Side-chain variants of a minibinder against ribosomal protein uL23

A proline sits on a strand of the target, the bacterial large ribosomal subunit protein uL23, directly after two lysines. The site around it also takes in neighbouring helices and loops, and an 85-residue minibinder lies against it with two helices. All structures and binding effects described here are predicted by computation, and none has been measured.

Target sequence: MSTELLKLIKKPLVTEKNATLMAEHNQYAFEVDYDANRPQIKRAIEKIFNVKVERVRTMIVRGKTKTYRSKKNKRPNWKKAYVTLQEGSKIEIFQGV

Starting binder sequence: SDSINMEVAKISKSFMKKFIHEIVKLKKMKRRSPGQELRLRYVMALLTASIKQFRRAAEQVQDPEKKRRLFETLRKFERILKALQ

A model of the two together, with the target as the first chain:
Amino acid sequence: MSTELLKLIKKPLVTEKNATLMAEHNQYAFEVDYDANRPQIKRAIEKIFNVKVERVRTMIVRGKTKTYRSKKNKRPNWKKAYVTLQEGSKIEIFQGV
Amino acid sequence: SDSINMEVAKISKSFMKKFIHEIVKLKKMKRRSPGQELRLRYVMALLTASIKQFRRAAEQVQDPEKKRRLFETLRKFERILKALQ
């Protein structure tokens, strides 16, 4: 396994919507490398968090160009991943005590 | 090999710092909405998983000096986790 695979997962997305998806669907959201595919993301998450992943969905989030006439505060397009964990993985994260 | 385990530990530590930052922000709130309580649970779960993975990686490191330093770091984060609970 390559350490470059682990770098595909950039940061967690911690919003109320994503917390609800965790509670209702055992689903977690991350910003990932733009070129990462679903199998790479699955393997990386499983290694980083030691969990079993059921499925991964990805989408491209477009960085809004505010107006290139006034400012250069534009975020590039980036990739979001929604990772659904297998049923048995959900509660174990909290019950390490 | 030690290089893989050191990299896993490094990445896990990076995530632990991000999760701690978010948890501290949420805990500074005098009152939290039900949605904010759920966010706190979400980030606490991710912090716990990151600490467990850091420990796993540290346990696999063979170089005694590198292993010792990783466990020093781990104990700091475990104390922080307990204080946040």

Each trial edits the best design so far, and an edit is carried forward only where stated.

The first trial changes E to M at position 22, in binder helix 1, where the glutamate rests against target V14. The edit is predicted to be neutral. Methionine meets the same valine, suggesting that this contact does not depend on charge.

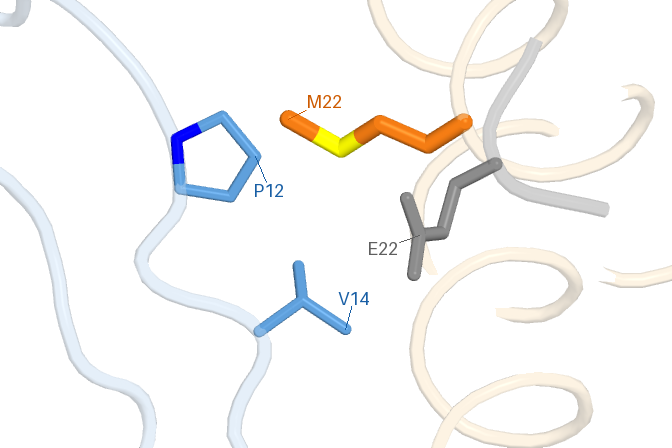
E to M at position 22 near target P12 and V14, with the old side chain gray, the new one orange and target residues blue. Here and below, any dashes link polar atoms that lie close in one sampled model; some don't hold up in repeat predictions, and the text doesn't count them.

In helix 2, R to K at position 56 replaces an arginine lying against target N50. Predicted affinity is essentially unchanged. Lysine keeps the positive charge but only grazes N50, so close contact there probably contributes little.

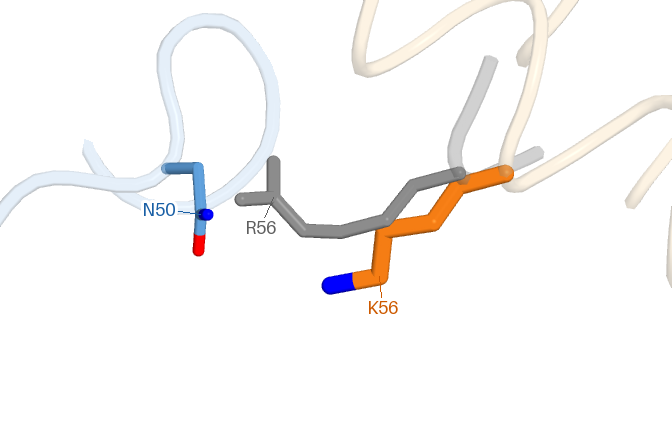
R to K at position 56, beside target N50.

The next edit, K to I at position 18, concerns a helix 1 lysine that scarcely reaches target K10. Predicted affinity increases greatly, and the edit is carried forward. Isoleucine packs against target K11 and P12, and a compact nonpolar group plausibly suits the proline ring and the lysine's hydrocarbon stem better than another positive charge does. Contacts also shift elsewhere: binder E7 gains target L6 and K7, and binder F19 gains target V14, while the losses include binder F15 against target I48.

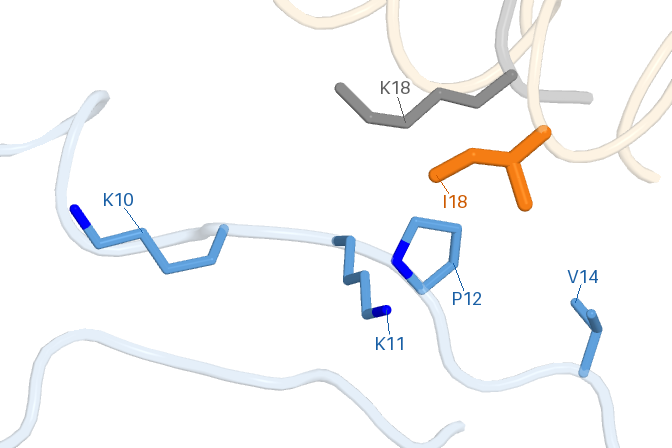
K to I at position 18, with target K10, K11, P12 and V14.

One helical turn away, F to W at position 15 enlarges a ring that touches target K11, P12 and F49. The variant is a poorer predicted binder. Tryptophan keeps those partners and adds target I9, F30 and I48, so the contacts alone do not explain the result. The larger ring may fit only with strain.

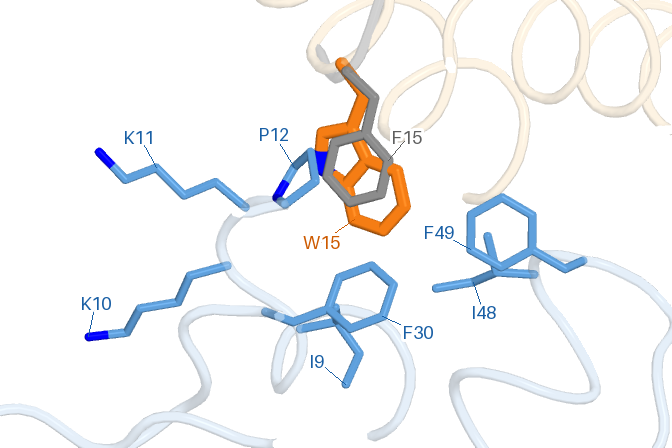
F to W at position 15, among target I9, K11, P12, F30, I48 and F49.

F to A at position 15 trims the same phenylalanine, again starting from its contacts with target K11, P12 and F49. The predicted effect is strongly negative. No reliable bound arrangement emerges for this variant, which suggests that the ring anchors the interface in a way a methyl group cannot.

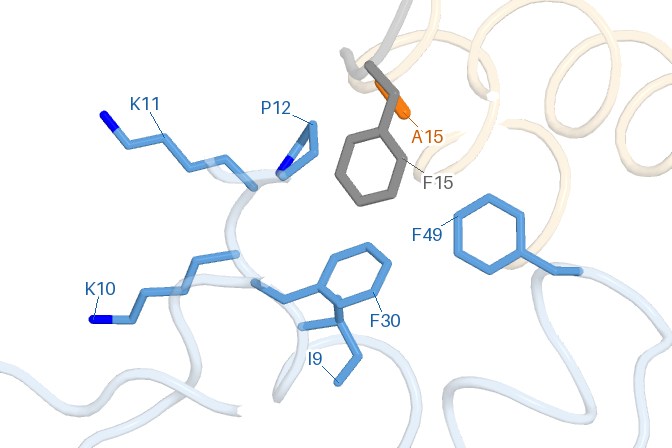
F to A at position 15, with target K11, P12, F30 and F49.

R to L at position 39, in helix 2, replaces an arginine that hydrogen-bonds to the backbone of target V14 and lies along T15 and E16. This edit is expected to enhance affinity and is kept. Leucine gives up the hydrogen bond and settles against target V14, T15 and A19, where nonpolar packing apparently more than compensates. Nearby, binder Q36 now packs against target E16, while binder Y42 loses target A19 and Y28.

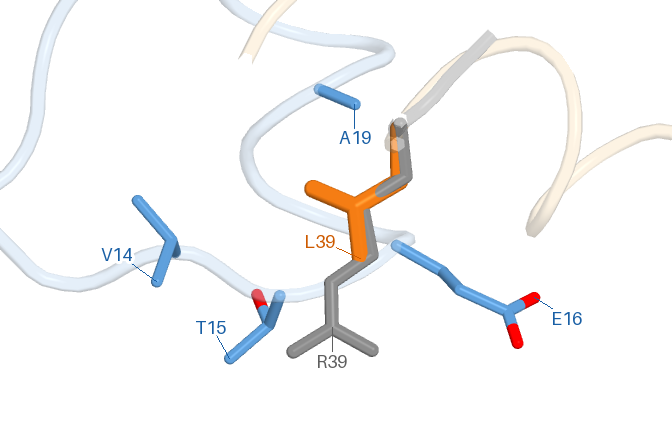
R to L at position 39, facing target V14, T15, E16 and A19.

Early in helix 1, I to E at position 4 puts a charge where isoleucine contacts target M1, S2, T3 and L6. Predicted affinity decreases. Glutamate forms a salt bridge with target K47 instead, which seems a poor exchange for the packing at the target's N terminus.

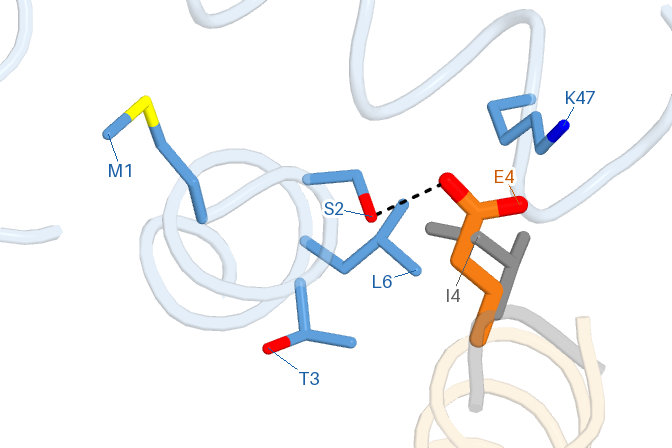
I to E at position 4, with target M1, S2, T3, L6 and K47.

Q to N at position 53 shortens a helix 2 amide that leans on target F49. The predicted effect is negligible. Asparagine retains that contact and hydrogen-bonds to the backbone of target I48, while a salt bridge between binder K52 and target E92 disappears. The gain and loss may cancel.

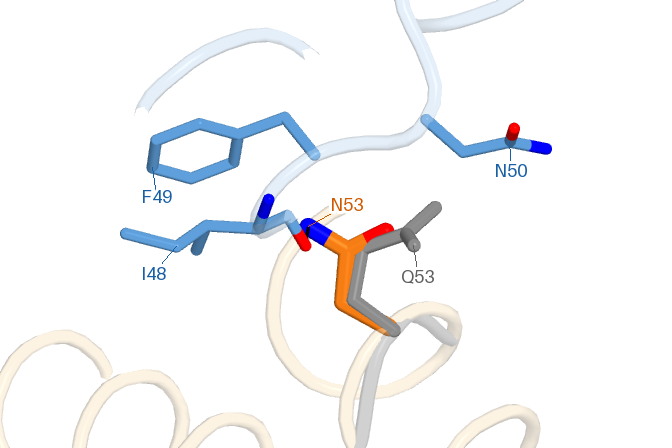
Q to N at position 53, near target I48, F49 and N50.

I to V at position 4 takes one carbon from the side chain covering target M1, S2, T3 and L6. Affinity is expected to stay about the same. Valine only brushes target M1, T3, L6 and K47, so nonpolar character may matter more here than tight packing.

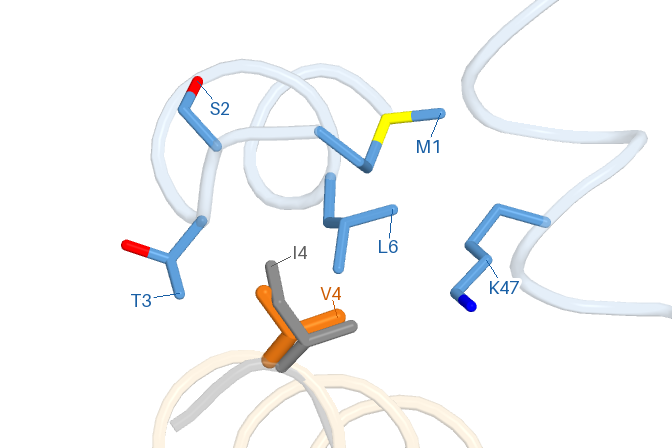
I to V at position 4, with target M1, S2, T3, L6 and K47.

L to I at position 39 moves the branch point of the side chain touching target V14, T15 and A19. The edit is predicted to be deleterious. Isoleucine contacts target T15 and E16 but misses V14 and A19, implying that leucine's shape matters as well as its hydrophobicity.

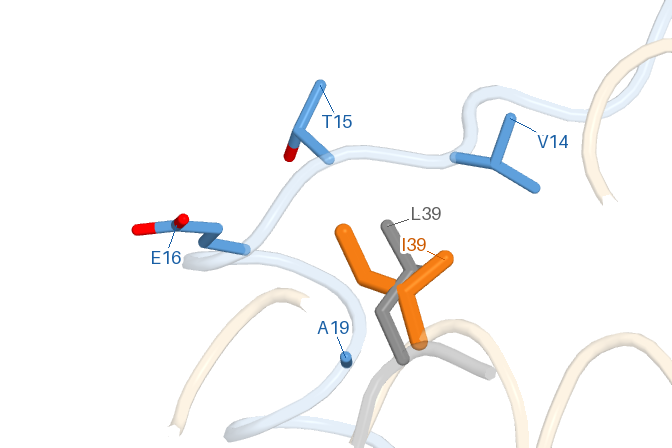
L to I at position 39, facing target V14, T15, E16 and A19.

G to Y at position 35 adds a ring to helix 2 where glycine makes only glancing contact with target E16. Predicted binding is about as before. Tyrosine merely skims target E16, A19 and T20, and probably buries too little surface to count.

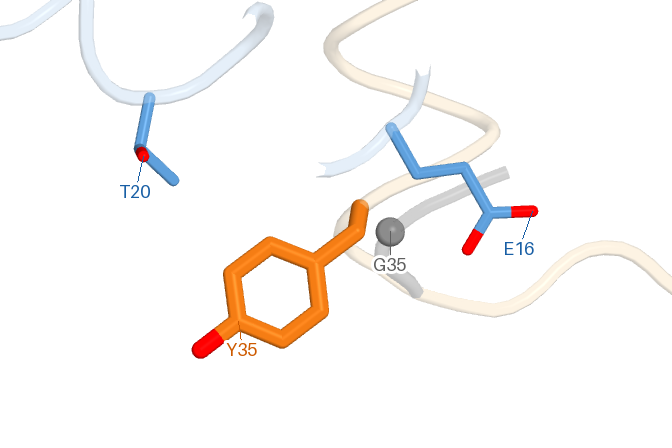
G to Y at position 35, near target E16 and T20.

Q to L at position 53 makes the residue beside target F49 nonpolar. The variant is a comparable predicted binder. Leucine reaches both I48 and F49 of the target, yet the position appears indifferent among glutamine, asparagine and leucine.

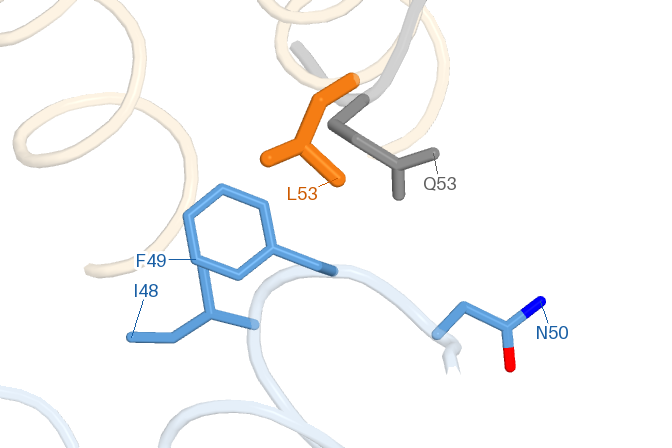
Q to L at position 53, near target I48, F49 and N50.

I to V at position 18 shortens the side chain resting on target K11 and P12. No appreciable change in affinity is predicted. Valine loses target K11 but holds P12, consistent with the advantage over lysine coming from covering the proline, removing the charge, or both.

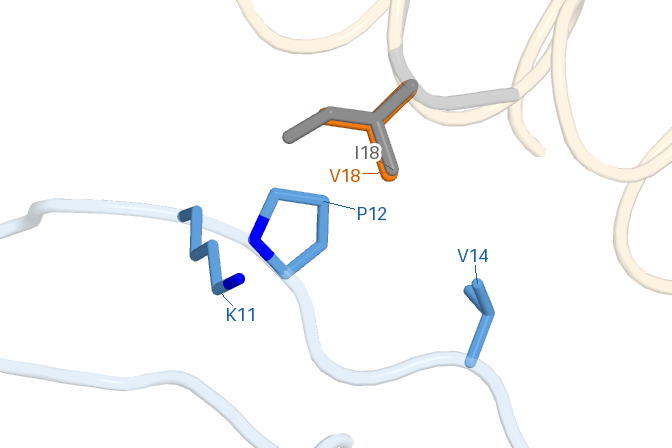
I to V at position 18, with target K11, P12 and V14.

In helix 2, V to S at position 43 places a small polar group where valine meets target V14. The edit is predicted to be neutral. Serine hardly reaches V14, perhaps at little cost because binder F19, E22 and L39 also surround that residue.

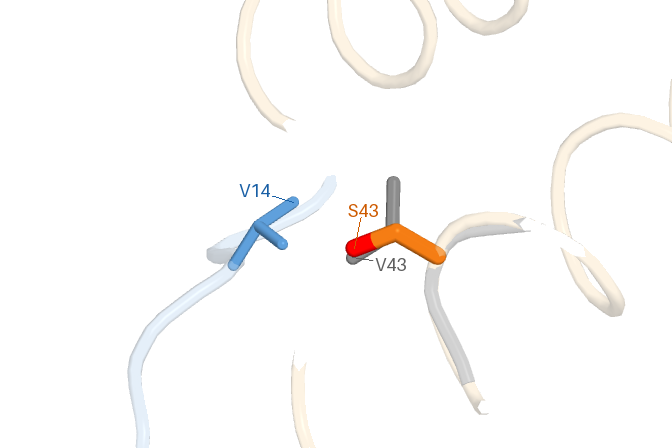
V to S at position 43, beside target V14.

S to L at position 12 replaces a helix 1 serine that has no persistent contact with the target. The result is a better predicted binder, and the edit is retained. Leucine extends to target I48 and F49, likely burying hydrophobic surface that serine is too short to cover.

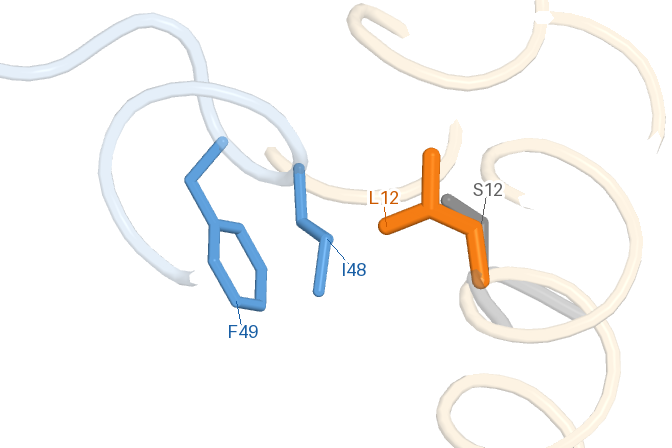
S to L at position 12, with target I48 and F49.

V to L at position 43 lengthens the side chain adjoining target V14. Predicted affinity holds roughly level. Leucine still touches V14, while binder E22 loses that contact and binder I18 loses target K11. The extra bulk seems to redistribute packing without adding to it.

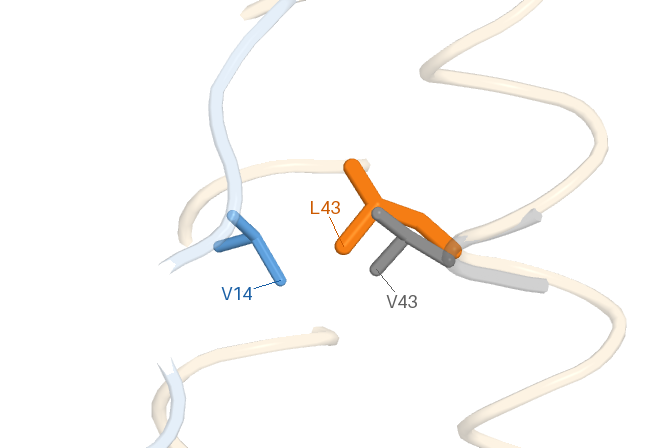
V to L at position 43, beside target V14.

The best design overall combines K to I at position 18, R to L at position 39 and S to L at position 12. It is a far better predicted binder than the start, and its interface is modelled with confidence.

Final binder sequence: SDSINMEVAKILKSFMKIFIHEIVKLKKMKRRSPGQELLLRYVMALLTASIKQFRRAAEQVQDPEKKRRLFETLRKFERILKALQ

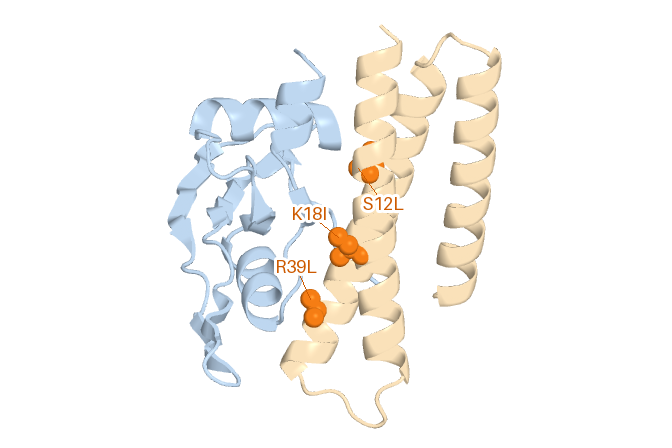
The final complex, with the target pale blue, the binder pale orange and side chains that differ from the start as orange spheres.

Against this target, the predictions favor well-fitted nonpolar side chains. In helix 1, they favor phenylalanine at position 15 against target P12, F30 and F49, isoleucine or valine at 18 over target P12, leucine at 12 on target I48 and F49, and isoleucine or valine at 4 near the target's N terminus. In helix 2, they favor leucine at 39 against target V14, T15 and A19.

The predictions disfavor tryptophan and especially alanine at binder position 15, lysine at 18, serine at 12, glutamate at 4, and arginine or isoleucine at 39. Binder positions 22, 35, 43, 53 and 56 tolerate the substitutions tried. Extra bulk, a hydrogen bond or a salt bridge does not by itself raise predicted affinity, which appears to depend more on matching side-chain shape to the target's hydrophobic patches.